# Substitutions in a Nanobody Against a DUF1064 Domain-Containing Protein

The target is a DUF1064 domain-containing protein, possibly a single domain of it.

Target sequence: MDGYTFDSLSEARRYGELKIEELAGNISALKVHPRFCLDVNGVHVCDYEADFTYCRNGRFVVEDVKSTATVTRLYRVKKKLMLAVLGITIQEVYGT

Starting design, a nanobody numbered sequentially from its first residue: EVQLVESGGGLVQAGGSLRLSCVASGITVEYASLAWYRQPPGNERDWVATIAVGKITYADSVKGRFTVSRDNAKNTLYLQMNSLEPEDTATYYCWDNQNRIWGQGTLVTVSS

Every structure and outcome below is a structure prediction model's output, and none has been tested by experiment.

## K55D

The first substitution is K55D, in CDR2 of the binder. In the starting design, which is the first baseline, the K55 side chain hydrogen-bonds to the backbone of the target's A84, in a helix.

K55D is predicted to destabilize the complex severely, so the baseline stays as it is. The model finds no reliable placement for D55, and no new contacts can be read. A likely reason is that aspartate is shorter than lysine and carries the opposite charge, so it cannot replace lysine's interaction here.

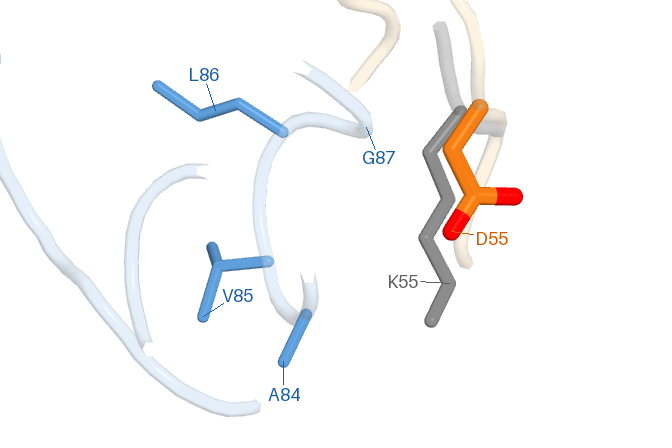
K55D laid onto the earlier design's pose, with the old side chain in gray, the new one in orange and the target's A84, V85, L86 and G87 in blue. Only one of the repeated predictions is pictured each time, with dashes for its possible hydrogen bonds; a bond that most other predictions lack is treated as absent in the text.

## N97D

N97D changes a CDR3 residue. The baseline's N97 side chain hydrogen-bonds to the backbone of the target's C37, on a strand, and also rests against that residue.

The design is predicted to bind far more weakly and is set aside. D97 has no trustworthy position in the model. Aspartate is almost the same size as asparagine, so the added negative charge is the probable culprit.

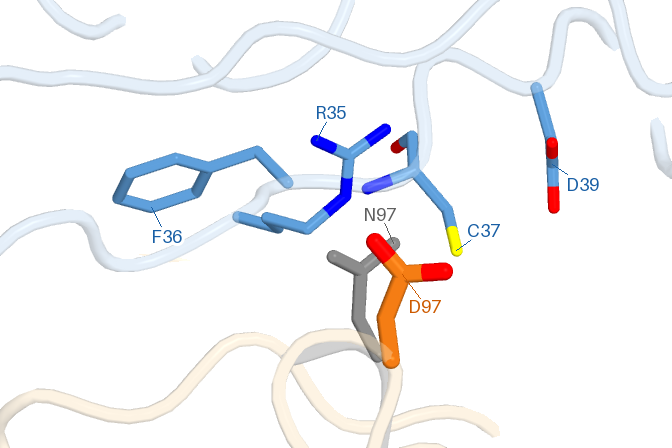
N97D laid onto the earlier design's pose, near the target's R35, F36, C37 and D39.

## Y31R

Here the substitution is Y31R, in CDR1. Y31 lies against two strand residues of the target, C55 and F60.

The model predicts a less stable complex, a plain loss though not an extreme one, and the baseline is kept. R31 is not placed with confidence, so its contacts remain unknown. One inference is that a positively charged side chain is a poor substitute for tyrosine beside the largely nonpolar C55 and F60.

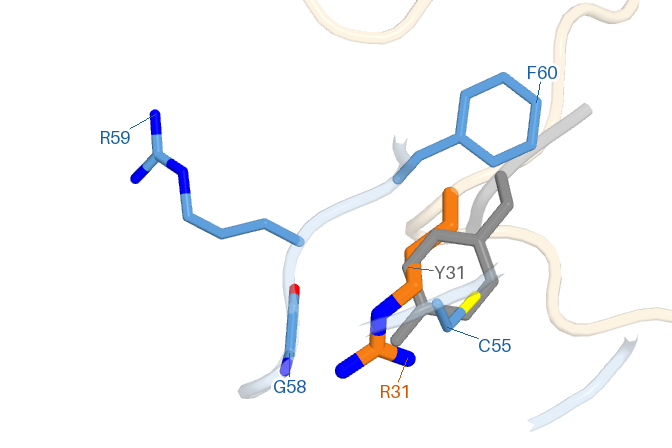
Y31R near the target's C55, G58, R59 and F60.

## G54Y

G54Y puts a large aromatic side chain at a CDR2 position that had none. In the baseline, the backbone of G54 hydrogen-bonds with the backbone of the target's L86.

Predicted binding is essentially unchanged, and the baseline stands. Y54 gains a good deal of contact: its side chain hydrogen-bonds to the backbone of F60 and lies against F60, G87 and I88. The backbone bond to L86 is no longer seen. Perhaps the gains and the loss roughly cancel.

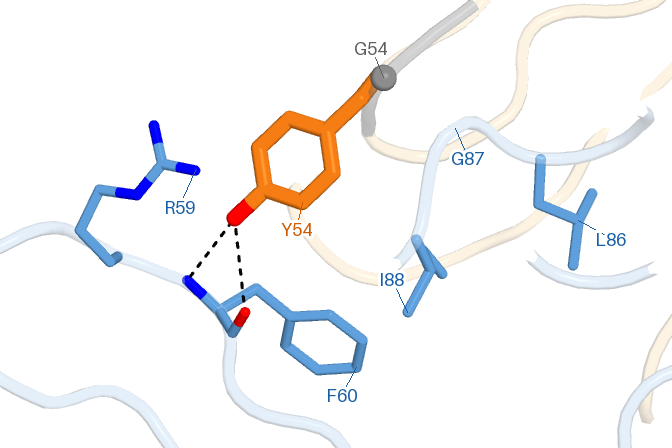
G54Y near the target's R59, F60, L86, G87 and I88.

## N97R

N97R returns to the CDR3 asparagine that hydrogen-bonds to the backbone of the target's C37, this time bringing in a long, positively charged side chain.

This design is predicted to destabilize the complex by a large margin, and N97 stays in the baseline. Again the model offers no dependable pose for the new residue. Arginine is much bigger than asparagine and aspartate is not, but both are charged, so a charge at this position appears to be unwelcome.

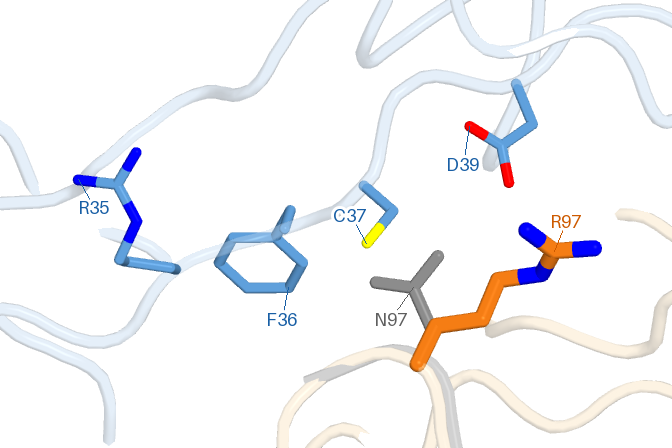
N97R laid onto the earlier design's pose, near the target's R35, F36, C37 and D39.

## S33V

S33V swaps a small polar residue in CDR1 for a nonpolar one. S33 sits at the edge of the interface, with only slight contact to the target's L86.

The design is predicted to bind much more tightly, and S33V is carried forward: the baseline now has V33. The new side chain nestles against F36 and L86 of the target. The backbone bond between G54 and L86 disappears, evidently without spoiling the result. The likely reason for the gain is that valine offers a nonpolar surface to two nonpolar neighbors, which serine could not.

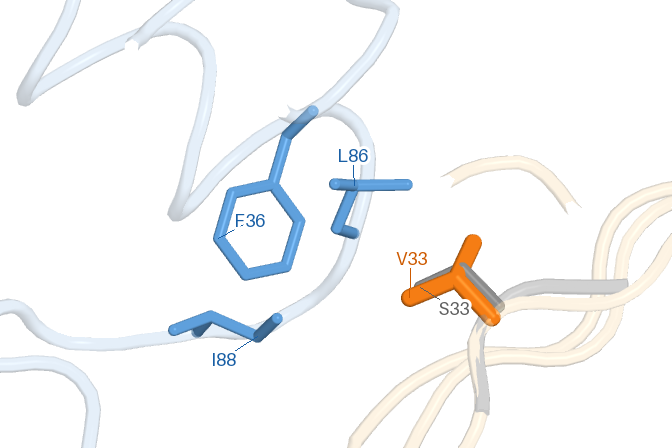
S33V near the target's F36, L86 and I88.

## R100F

R100F removes a charge from CDR3. In the baseline, R100 forms a salt bridge with the target's D47 and touches C37, but it also lies close to R35, which has the same charge.

The complex is predicted to be less stable, and the baseline keeps R100. F100 rests against R35 and C37, and the backbone bond between G54 and L86 returns. Losing the salt bridge to D47 probably costs more than is gained by removing the like charge near R35.

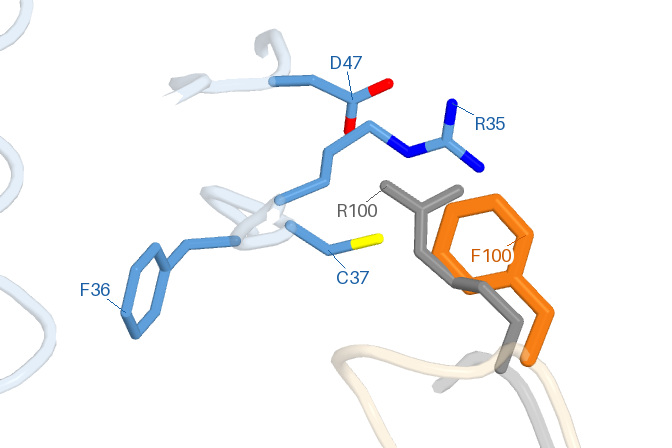
R100F near the target's R35, F36, C37 and D47.

## N97R, a Second Time

The same N97R substitution is now made in the baseline with V33. N97 has kept its side-chain hydrogen bond to the backbone of the target's C37 and its contact with that residue.

The result repeats: a much weaker complex is predicted, and N97 remains. R97 once more lacks a reliable pose. The improvement from V33 does not rescue this position, which fits the idea that a charged side chain is poorly tolerated there.

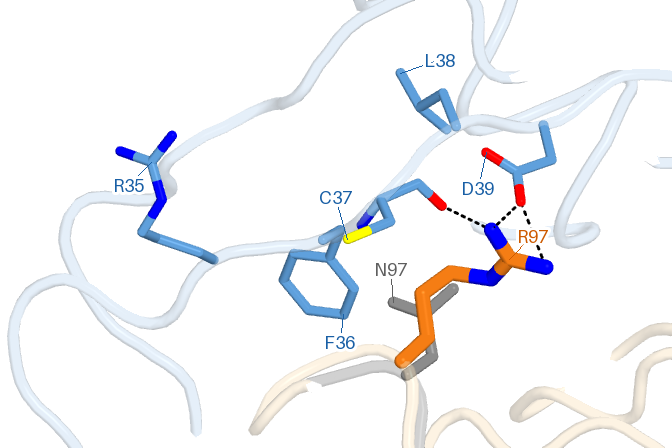
N97R in the baseline with V33, near the target's R35, F36, C37, L38 and D39.

## W95L

W95L shortens a CDR3 side chain and removes its aromatic ring. W95 lies against the target's C37.

This design is predicted to bind more weakly, so W95 is retained. L95 makes no lasting contact with the target, and R100 is no longer close to R35. Leucine is nonpolar too, but it is smaller, and it probably cannot cover C37 as the broad tryptophan does.

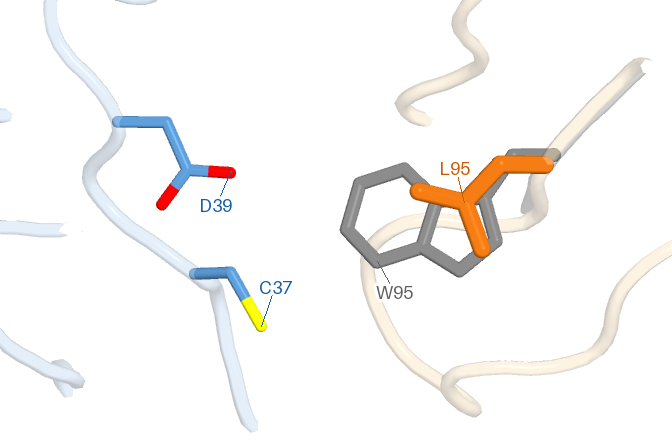
W95L near the target's C37 and D39.

## A52V

In A52V, a CDR2 alanine gains a little bulk. A52 sits against the target's L86, next to the contact that V33 makes with the same residue.

The substitution is predicted to destabilize the complex strongly, and the baseline keeps A52. V52 touches I88 instead of L86, and V33 loses its own contact with L86. Although valine is nonpolar like alanine, its extra size appears to disturb a close fit around L86.

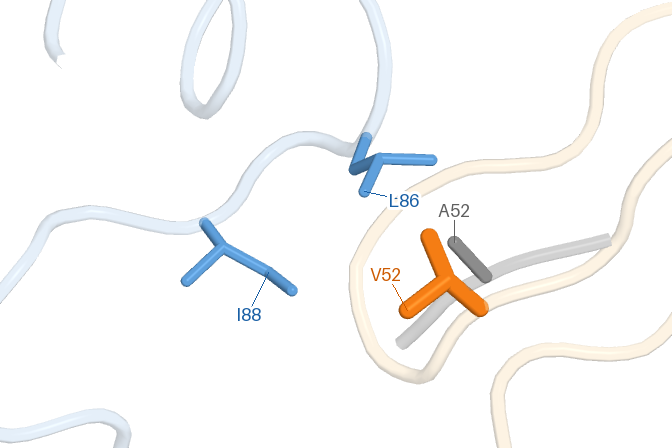
A52V near the target's L86 and I88.

## Y31E

Y31E brings a negative charge to the CDR1 position that contacts C55 and F60 of the target.

Weaker binding is predicted, and Y31 stays in the baseline. E31 still reaches F60 but no longer touches C55. Arginine at this position also fared worse, so the two results together suggest that a charge of either sign suits this nonpolar patch poorly.

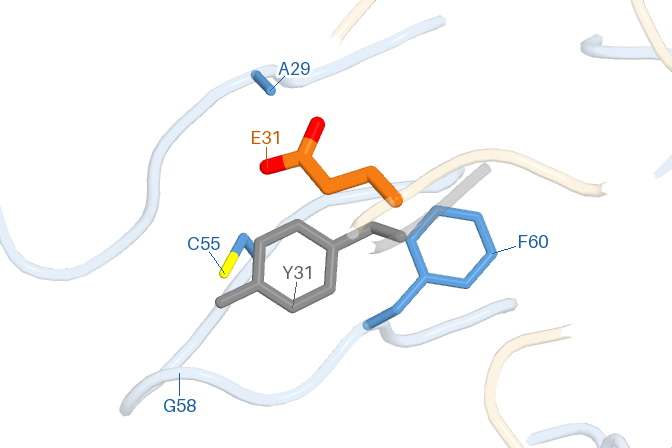
Y31E near the target's A29, C55, G58 and F60.

## Y31H

Y31H exchanges tyrosine for a smaller aromatic residue that is mostly uncharged at neutral pH. The starting contacts are again those of Y31 with the target's C55 and F60.

The predicted stability is about the same, and the baseline is left alone. H31 keeps both contacts, and the backbone bond between G54 and L86 reappears. Keeping an aromatic ring against the same two residues may be why little changes.

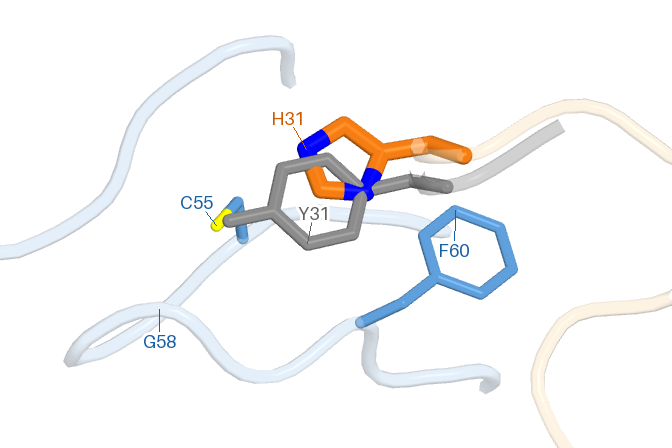
Y31H near the target's C55, G58 and F60.

## K55S

K55S replaces the CDR2 lysine with a short, neutral, polar residue. In the current baseline, the K55 side chain hydrogen-bonds to the backbone of the target's A84 and also touches L86.

The design is predicted to bind more weakly, and K55 is kept. S55 is not idle: its side chain hydrogen-bonds to the backbone of V85 and it still meets L86, while the backbone bond between G54 and L86 returns. Since the contacts look well preserved, they do not fully explain the loss. It may reflect the missing length and positive charge of lysine, which aspartate lacked as well.

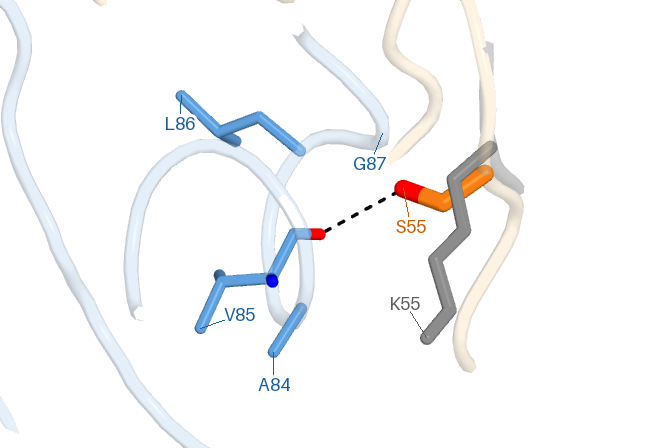
K55S near the target's A84, V85, L86 and G87.

## T57H

T57H enlarges a residue at the edge of CDR2. T57 has only marginal contact with the target's V85.

The model predicts a less stable complex, and T57 remains in the baseline. This is surprising on contacts alone, because the H57 side chain gains a hydrogen bond to the backbone of V85, and the binder's V53 newly touches I88. Nothing in these contacts accounts for the loss.

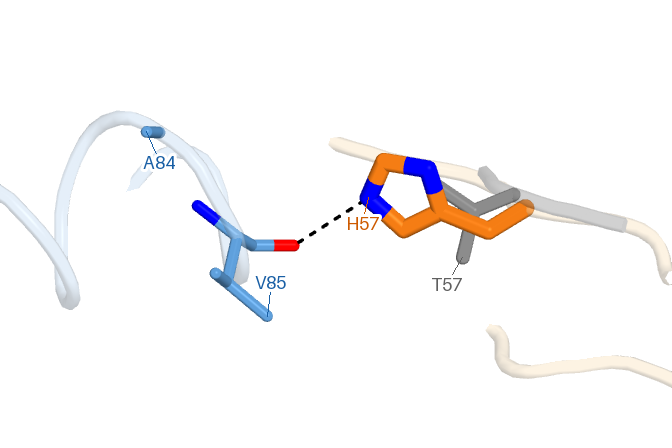
T57H near the target's A84 and V85.

## A52S

A52S revisits the CDR2 alanine that rests against the target's L86, adding a small polar group.

This design is predicted to bind more tightly, a clear gain, and it is carried forward: the baseline now has both V33 and S52. The S52 side chain hydrogen-bonds to the backbone of L86 while still lying against that residue, and V53 picks up a contact with I88. Serine is probably small enough to fit where valine was not, and its polarity allows a bond that alanine's side chain cannot form.

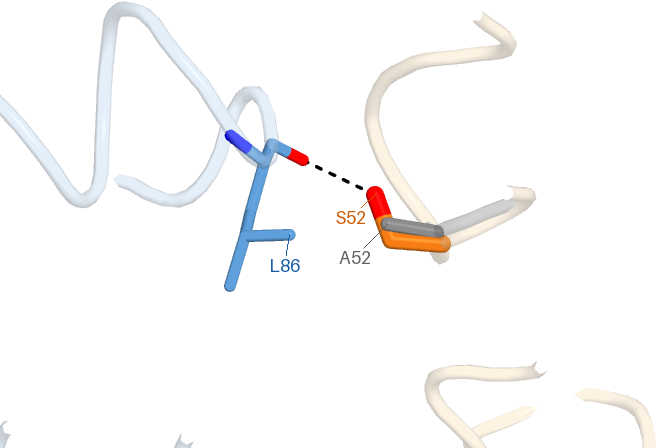
A52S near the target's L86.

## Q98W

Q98W puts a large aromatic residue in CDR3. Q98 lies against the target's F36.

The complex is predicted to be far less stable, and the baseline keeps Q98. W98 nevertheless touches both F36 and F60, so the contacts alone would suggest a gain. Tryptophan's much greater bulk may strain the surroundings, but the contacts do not show this.

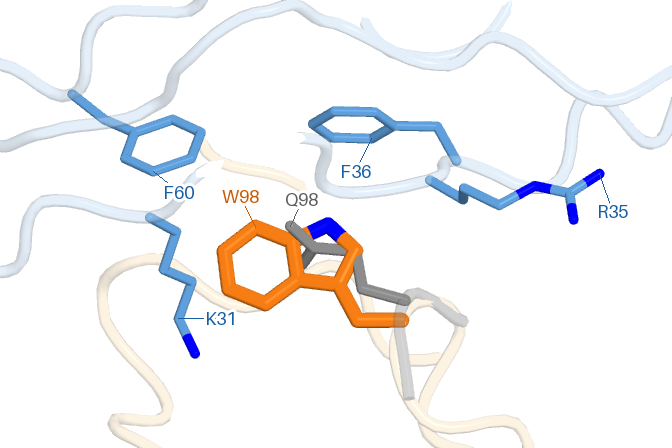
Q98W near the target's K31, R35, F36 and F60.

## Y31T

Y31T removes the aromatic ring at the CDR1 position facing the target's C55 and F60, leaving a small, neutral side chain.

Predicted binding hardly moves, and the baseline does not change. T31 keeps its contact with F60 and loses the one with C55. E31 had the same pattern of contacts but a worse outcome, which points to charge, more than the lost contact, as the problem with glutamate.

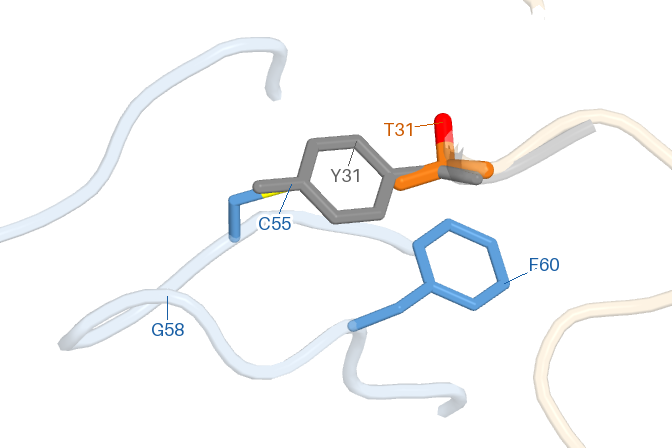
Y31T near the target's C55, G58 and F60.

## G54A

G54A adds the smallest possible side chain to the CDR2 glycine, which in this baseline has only light contact with the target's L86 and G87.

The two designs are predicted to be about equally stable, so G54 stays. A54 lies against G87, and K55 also gains contact with G87, while V53 loses its contact with I88. These small shifts plausibly offset one another.

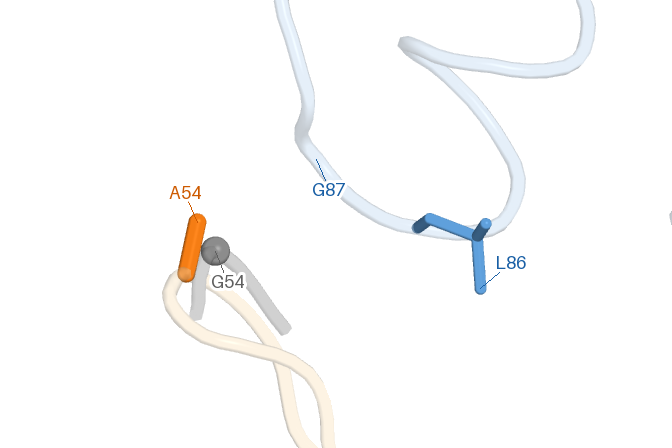
G54A near the target's L86 and G87.

## Y31F

Y31F removes only the hydroxyl group from Y31, which contacts the target's C55 and F60.

Predicted binding stays level, and Y31 is kept. F31 holds both contacts and adds one with G58. The hydroxyl group therefore seems to matter little here, in line with the neutral histidine and threonine.

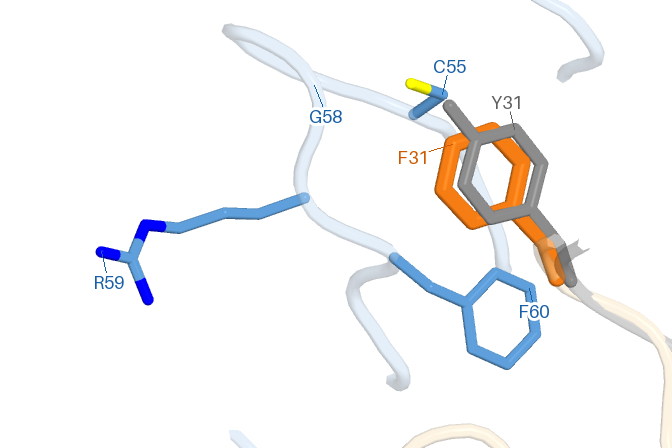
Y31F near the target's C55, G58, R59 and F60.

## The Best Design

The best design overall carries two substitutions, S33V and A52S, and is predicted to bind far more tightly than the starting design.

Final design: EVQLVESGGGLVQAGGSLRLSCVASGITVEYAVLAWYRQPPGNERDWVATISVGKITYADSVKGRFTVSRDNAKNTLYLQMNSLEPEDTATYYCWDNQNRIWGQGTLVTVSS

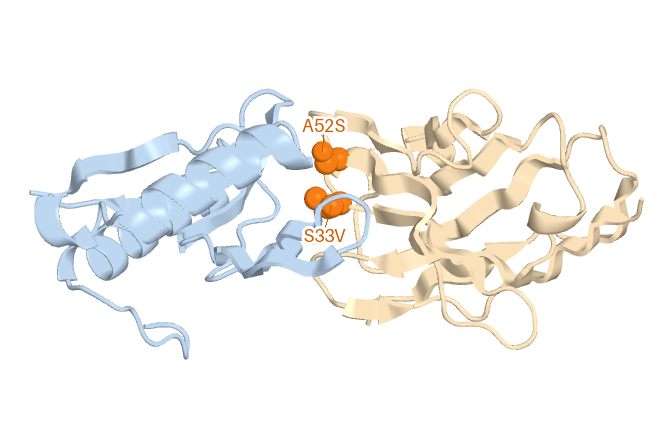
The whole final complex, with the target in pale blue, the binder in pale orange and the side chains that differ from the start as orange spheres.

## What This Target Wants from a Binder

The predictions favor a binder that meets the target's F36 and L86 with a compact nonpolar side chain, as V33 does. Beside it, position 52 needs something small. Serine is favored there for its added hydrogen bond to the backbone of L86, while the bulkier valine is strongly disfavored.

In CDR3, N97 is best left alone: both charged replacements were predicted to be very harmful, though no neutral one was tried. R100 is favored for its salt bridge with D47, and W95 for its broad contact with C37. Q98 should not become tryptophan, although the reason is unclear.

In CDR2, lysine is favored at position 55 over both shorter residues tried, one neutral and one negative. Position 54 tolerates glycine, alanine and tyrosine about equally. Histidine at position 57 is best avoided, even though it adds a hydrogen bond.

Position 31, facing C55 and F60, accepts several neutral side chains, aromatic or not, but charged ones are predicted to weaken binding. The broader lesson is that added contacts are not enough: Y54 gained several without benefit, and H57 and W98 gained contacts while the predicted complex became less stable.